The target is a DUF4833 domain-containing protein from Sediminibacterium, or possibly one domain of it: MPTTMDPQDTFPVPTNIKNQLFYLQRTTNTNTVIYALNINDKGVLDESNPVKVFWIRYPEGGMQKDLNFIQKAFAYGTLSKKNKDGSFTIQLVAYKKKPFTLKKSPLDNTYKLYTLINNKEAEIKRVFIKIDPGGSLFSPNIAYVEMKGKEAISSKPIMERFKP

The starting design is an 84-residue minibinder: GLQDLIKLAEEQGYELKEEKPQKLNNGMPVRYAILKKDKKRVEIVQYGKNAVVFLFDADTGLELADIEKPIDEIKPDDFLKLIN

Structure prediction before any mutation:
């Protein structure tokens, strides 16, 4: 557990979001990007686009909203590729250097999204981006990125901050 | 088009801070403009015949509003309402 409380601890935690994999938040507002399994009406994963991305606009009463094209293509969207073993490599368009693996957990056979956190395989749960003033849409002033999750085997909480 | 929107914003007192080509993370080229007035920052991104116009709080970076549609369908009144 961290020894100090982070100001982002006052951010809302998404609840009751169907098929949620993780969420992303940034200063200076509580608008939250949800990443979820893209499952059709028959419960089948869309293998060409397995992760869907949308807003929860907490300042506007928690309404769900689609991303506009620029938000998707530059900032919050994903790229996907199906691997030979049936897993998917998922990349955030804004930080392709940190790929994720979408695969079924051996514990419950449900899809989860994994990445390295502190060099350990972990199920990602939250990405937080600390953004300082002075930036712009294509040149944000990022102080740090924080990834929180659970270790894949032990399920212990794990967190890493880095400067991208 | 983009120049018409820039001119409208300048008539409202915005200062054009930057106009340049830009690339999205997938390599797609776009045209991009940044305008600022007091505590408001307007950013316009044109890709092909479409555009997104963003309004941000210039001090915090909070997105206040946006319009996404073909750039020739952005009516002056709708644009002016967004940026004012």
């Amino acid at each position: 557990m961290p020894t100090t409380m982070d100001p982002q601890d006052t951010f809302p935690v998404p609840t009751n979001i169907k098929n949620q994999l993780f969420y992303l938040q940034r200063t200076t507002n509580t608008n939250t990007v949800i990443y979820a399994l893209n499952i059709n009406d028959k419960g089948v994963l869309d293998e060409s686009n397995p992760v869907k991305v949308f807003w929860i606009r907490y300042p506007e009463g928690g309404m769900q909203k689609d991303l506009n094209f620029i938000q998707k293509a530059f900032a919050y969207g994903t790229l996907s590729k199906k691997n030979k073993d049936g897993s998917f490599t998922i990349q955030l368009v804004a930080y392709k250097k940190k790929p994720f693996t979408l695969k079924k957990s051996p514990l419950d056979n449900t899809y989860k999204l994994y990445t390295l956190i502190n060099n350990k395989e972990a199920e990602i749960k939250r990405v937080f981006i600390k953004i300082d003033p002075g930036g712009s849409l294509f040149s944000p002033n990022i102080a740090y990125v924080e990834m929180k999750g659970k270790e894949a085997i032990s399920s212990k909480p794990i967190m890493e901050r880095f400067k991208p | 088009g983009l120049q018409d929107l820039i001119k409208l914003a300048e008539e409202q007192g915005y200062e054009l801070k930057e106009e340049k080509p830009q690339k999205l993370n997938n390599g797609m080229p776009v045209r991009y403009a940044i305008l600022k007035k007091d505590k408001k920052r307007v950013e316009i991104v044109q890709y092909g015949k479409n555009a997104v116009v963003f309004l941000f709080d210039a001090d915090t970076g909070l997105e206040l509003a946006d319009i996404e549609k073909p750039i020739d369908e952005i009516k002056p009144d709708d644009f002016l309402k967004l940026i004012n």

The site centers on hydrophobic target residues: F69, I70 and F74 in a helix, and L137 and F138 in a loop. Polar residues, including N29, N68 and Q71, border them. The binder covers this patch mainly with side chains from its strands. All structures and binding outcomes here are computed predictions, not measurements.

Each candidate mutates the best design so far, called the reference.

## Candidate 1: position 25

The model says N to P at position 25 strengthens the interface. Proline gives up this loop position's hydrogen bonds to the backbone of target F74 and V93, but still nestles against both and keeps a backbone hydrogen bond to target K96. Its rigid ring may steady the loop. This becomes the reference.

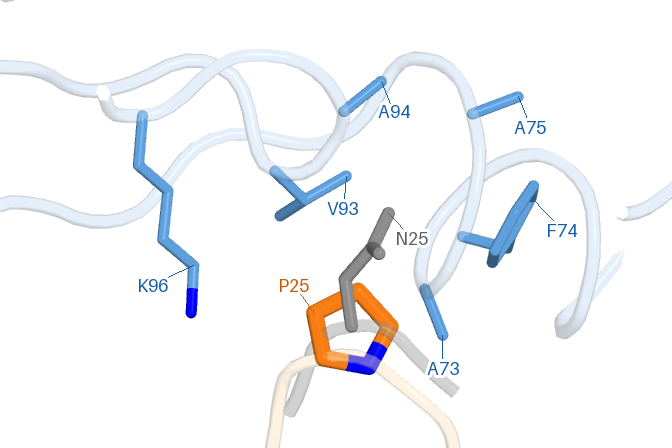
N to P at position 25, old side chain gray and new orange, with target residues including F74, V93 and K96 in blue. In every panel, a dashed line is a polar contact in that particular model; the discussion ignores those that don't recur across predictions.

## Candidate 2: position 66

Against the reference, D to Y at position 66 keeps predicted affinity near baseline. Aspartate only grazes target N68 and Q71, while tyrosine rests against N68. The closer contact brings no clear benefit, so the binder keeps D66.

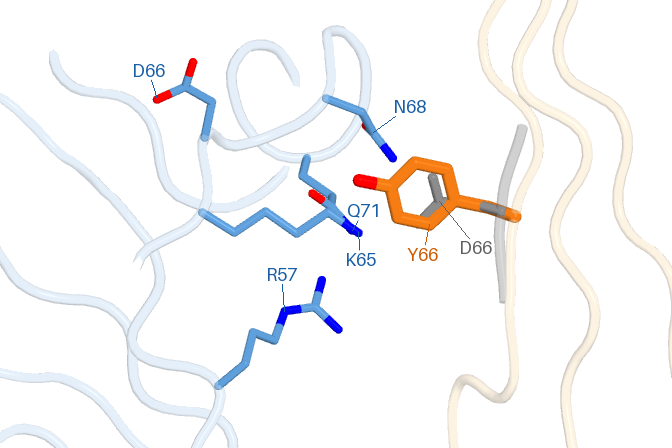
D to Y at position 66, near target K65, N68 and Q71.

## Candidate 3: position 52

With V to L at position 52, the binder is predicted to fall far below the reference. Leucine still meets target N68 and I70, and binder L62 gains target T28. However, binder F54 loses I70, and binder E63 loses its hydrogen bond to target Q71. The extra bulk probably displaces neighboring contacts.

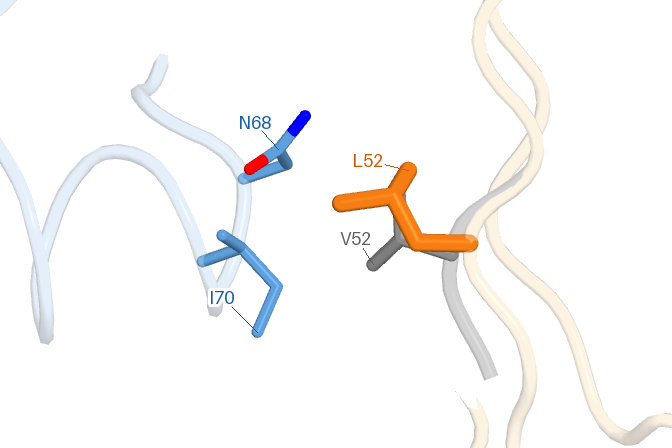
V to L at position 52, beside target N68 and I70.

## Candidate 4: position 56

After F to Y at position 56, predicted affinity is about the same. Either ring just brushes target L137, so the added hydroxyl seems to have little to act on. The reference stands.

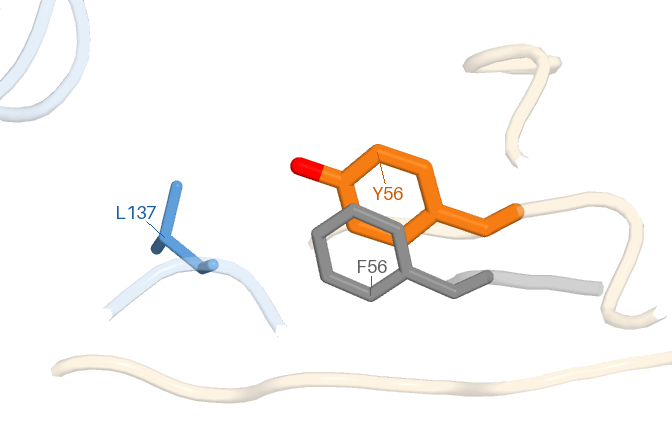
F to Y at position 56, with target L137.

## Candidate 5: position 52

The model says V to Q at position 52 greatly weakens the interface. Glutamine trades packing against target N68 and I70 for a hydrogen bond to N68. Binder F54 also loses I70, and binder E63 and E68 lose their hydrogen bonds to the target. Like leucine, glutamine may simply be too long.

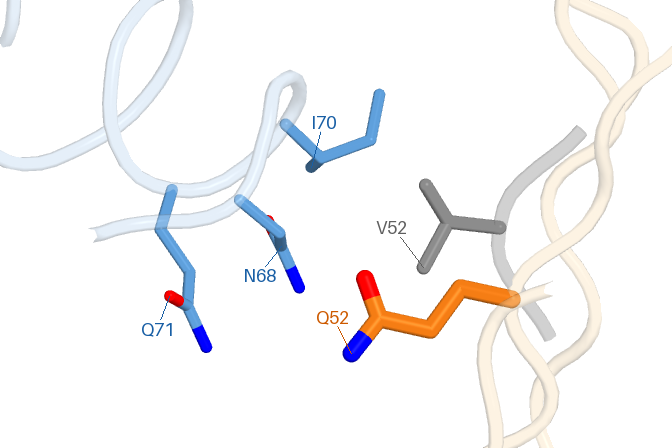
V to Q at position 52, with target N68, I70 and Q71.

## Candidate 6: position 56

Relative to the reference, F to V at position 56 leaves computed affinity roughly level. Contact with target L137 stays marginal, but the binder shifts. Gains, including a salt bridge from binder E63 to target R26, may offset packing lost at target F69, S136 and F138. The binder keeps F56.

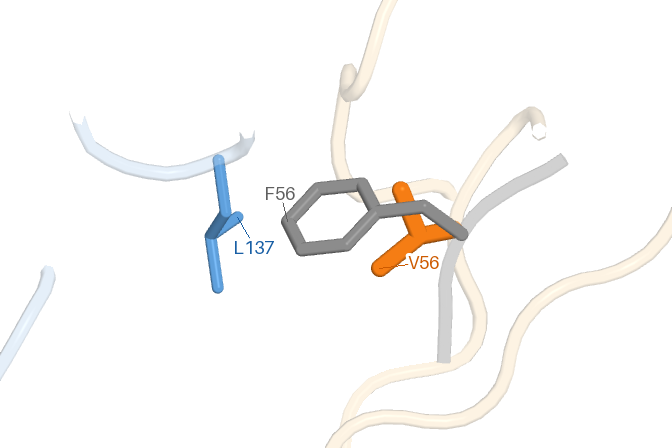
F to V at position 56, with target L137.

## Candidate 7: positions 43, 47 and 54

With E to H at position 43, Y to G at position 47 and F to L at position 54, the binder is expected to underperform the reference badly. The original side chains together cover target N68, F69, I70, S136 and L137, and binder E43 hydrogen-bonds to the L137 backbone. The candidate cannot be placed reliably, so its contacts are unknown, and no single mutation can be blamed.

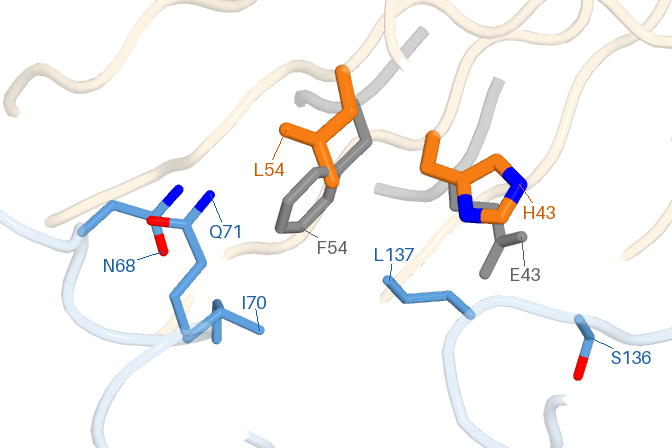
F to L at position 54 and E to H at position 43, with target I70, S136 and L137.

## Candidate 8: position 63

After E to I at position 63, predicted affinity is much lower. Glutamate hydrogen-bonds to target Q71, which isoleucine hardly reaches, and binder E43 also loses contact with target S136. This loop position appears to need a polar side chain.

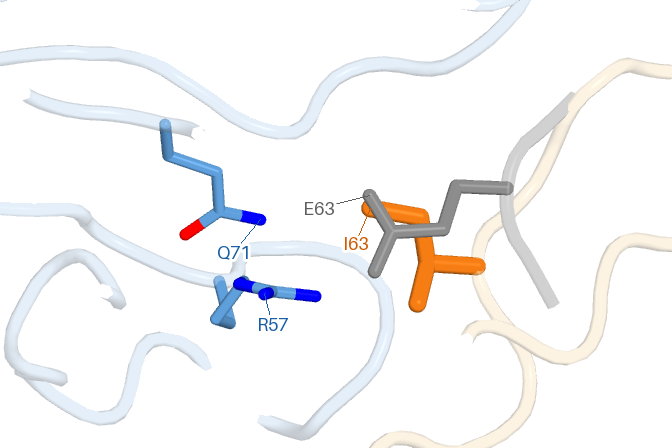
E to I at position 63, with target R57 and Q71.

## Candidate 9: position 24

In the model, L to N at position 24 sharply weakens the interface. Leucine lies against target F69, I70 and F138, bridging helix and loop. Asparagine meets only target F74, which binder V30 now touches too. A polar amide is probably a poor fit among these oily side chains.

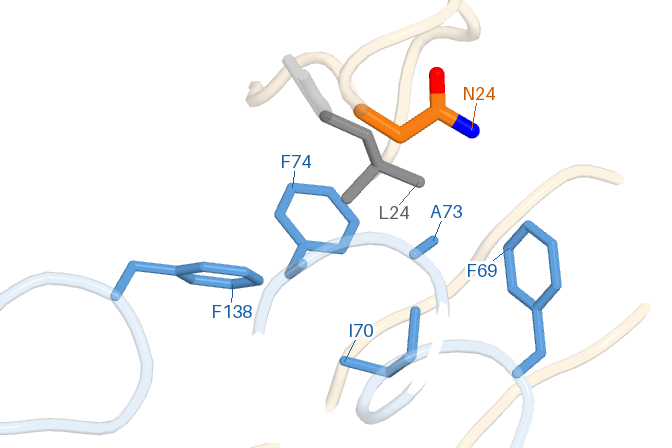
L to N at position 24, with target F69, I70, F74 and F138.

## Candidate 10: positions 45, 47 and 54

Compared with the reference, V to F at position 45, Y to I at position 47 and F to Y at position 54 lower predicted affinity steeply. All three original residues press against target I70. Reshaping them together may spoil that fit, though the model finds no dependable binding arrangement to confirm it.

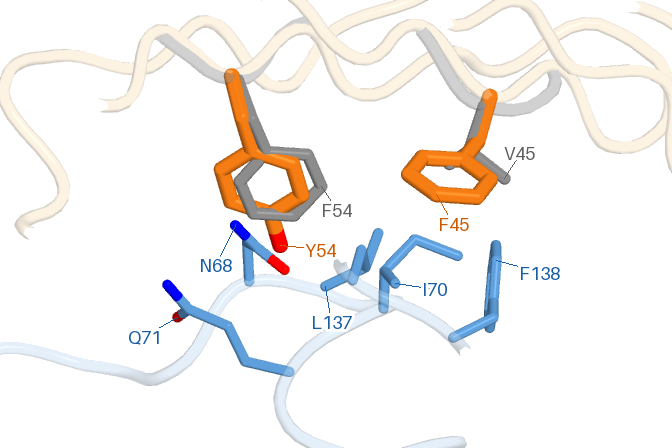
F to Y at position 54 and V to F at position 45, overlaid on the reference pose, with target I70, L137 and F138.

## Candidate 11: position 54

With F to Y at position 54 alone, the binder is predicted to trail the reference by a wide margin. Tyrosine keeps target L137 and hydrogen-bonds to target N68, but loses phenylalanine's packing against N68 and I70. As at position 52, a new hydrogen bond apparently cannot repay lost packing.

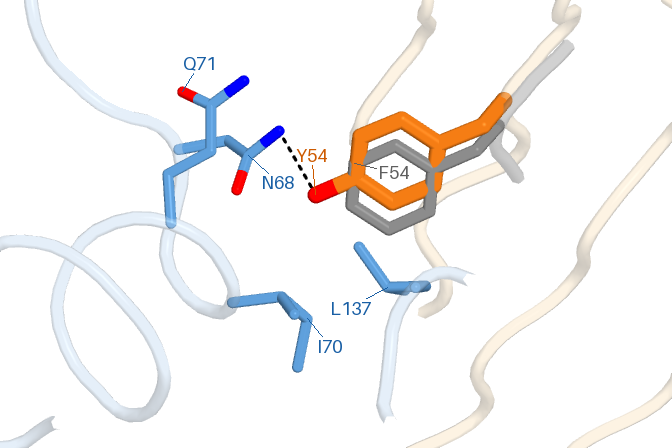
F to Y at position 54, with target N68, I70 and L137.

## Candidate 12: positions 29 and 62

After P to M at position 29 and L to Q at position 62, predicted affinity is higher. Binder position 29 has no lasting target contact before or after, and glutamine sits against target N29 as leucine does. Glutamine may suit that polar neighbor, and methionine may suit a strand better than proline, but their effects cannot be separated. Both carry forward.

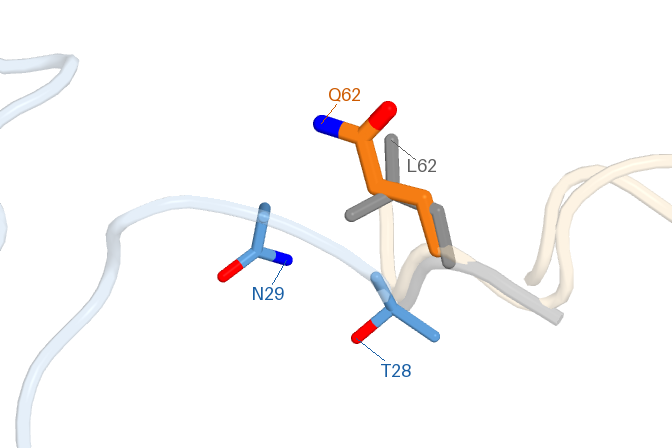
L to Q at position 62, with target T28 and N29.

## Candidate 13: positions 66 and 68

The model says D to L at position 66 and E to D at position 68 greatly weaken the interface. Position 66 stays peripheral. Binder D68 still touches target N68 but lacks glutamate's hydrogen bond to the target F69 backbone, and binder L24, Y47 and F54 each lose some packing. Aspartate's shorter reach is a plausible cause, though it is not tested alone.

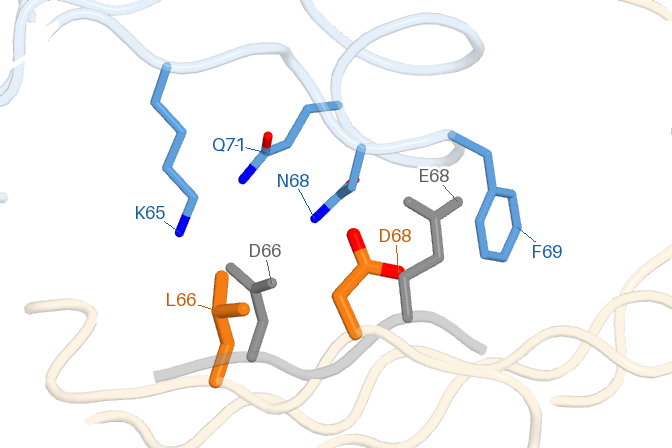
E to D at position 68 and D to L at position 66, with target N68, F69 and Q71.

## Candidate 14: positions 22, 62 and 68

Against the reference, Q to Y at position 22, Q to N at position 62 and E to Y at position 68 lower computed affinity drastically. Binder Y22 keeps target F138 and adds F74, while binder N62 adds target T28 and a hydrogen bond to N29. Binder Y68 leans on target F69 without bonding to its backbone. That loss may outweigh the gains, but any of the mutations could contribute.

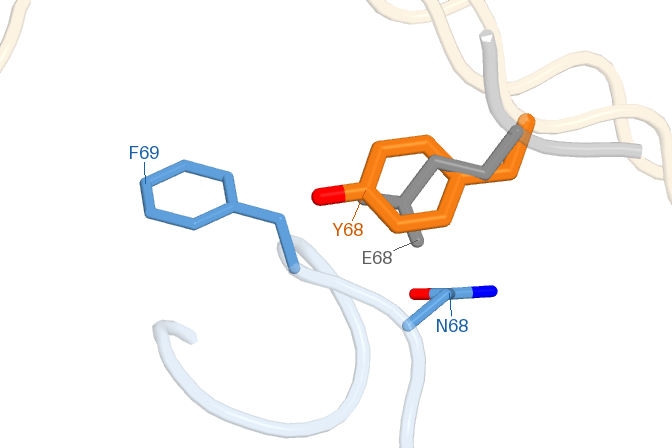
E to Y at position 68, with target N68 and F69.

## Candidate 15: positions 34, 57 and 82

With I to L at position 34, D to N at position 57 and L to F at position 82, the binder is predicted to outperform the reference. Position 34 only skims target S136 either way, and the other two make no consistent target contact, so their own contacts do not explain the gain. Binder L24 picks up target F74, perhaps through an adjustment of the fold. All three carry forward.

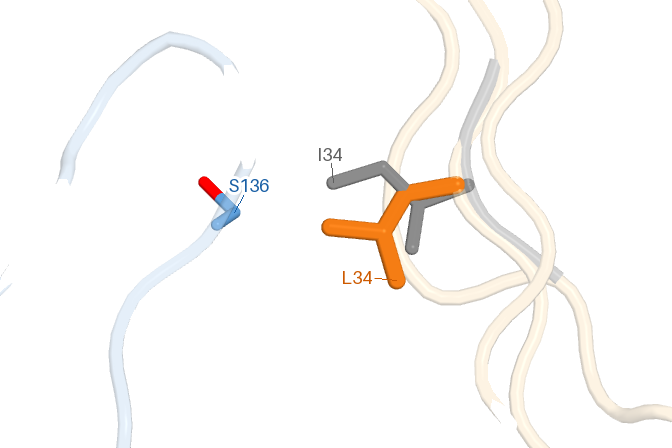
I to L at position 34, with target S136.

## Candidate 16: positions 24, 30 and 68

After L to Q at position 24, V to A at position 30 and E to R at position 68, expected affinity is far lower. In the reference, binder L24 meets target F69, F74 and F138, binder V30 grazes F138, and binder E68 bonds to the F69 backbone. No trustworthy complex emerges for the candidate, though earlier results make positions 24 and 68 the likelier causes.

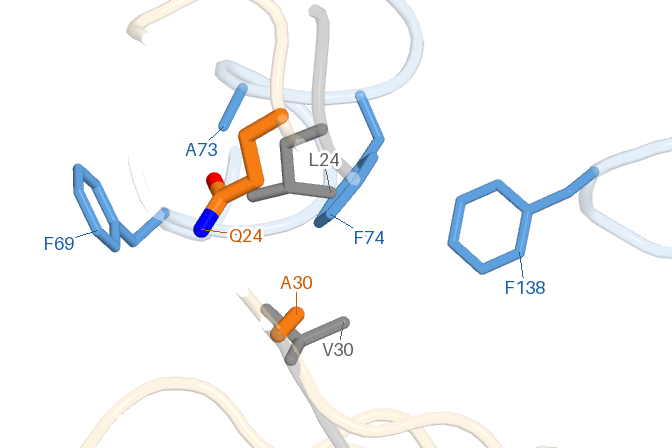
L to Q at position 24 and V to A at position 30, with target F69, F74 and F138.

## What this target wants

The best design is candidate 15, predicted to bind far better than the start: GLQDLIKLAEEQGYELKEEKPQKLPNGMMVRYALLKKDKKRVEIVQYGKNAVVFLFNADTGQELADIEKPIDEIKPDDFLKFIN

It carries P25, M29, L34, N57, Q62 and F82, and its interface is modelled with confidence.

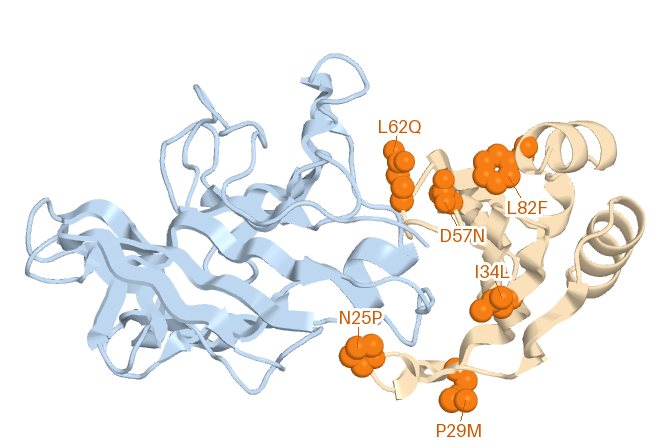
The final complex, target pale blue and binder pale orange, with mutated side chains as orange spheres.

The predictions favor keeping the hydrophobic center intact: binder L24, M28, Y32, V45, Y47, V52 and F54 over target F69, I70, F74, L137 and F138. Single mutations give the clearest guidance, pointing to a hydrophobic residue at 24, a compact one at 52 and a ring without a hydroxyl at 54.

Around that center, they favor keeping the binder's glutamates. E43 and E68 bond to the target backbone at L137 and F69, although neither is mutated alone. E63 starts out bonded to target Q71 and ends in a salt bridge with target R26.

The predicted gains come from the edges and beyond: proline in the loop at 25, and grouped mutations with little change in direct contact. Position 56 tolerates both replacements tried. The predictions argue against lengthening 52, making 24 polar or 63 hydrophobic, and trading packing on target I70 for a hydrogen bond.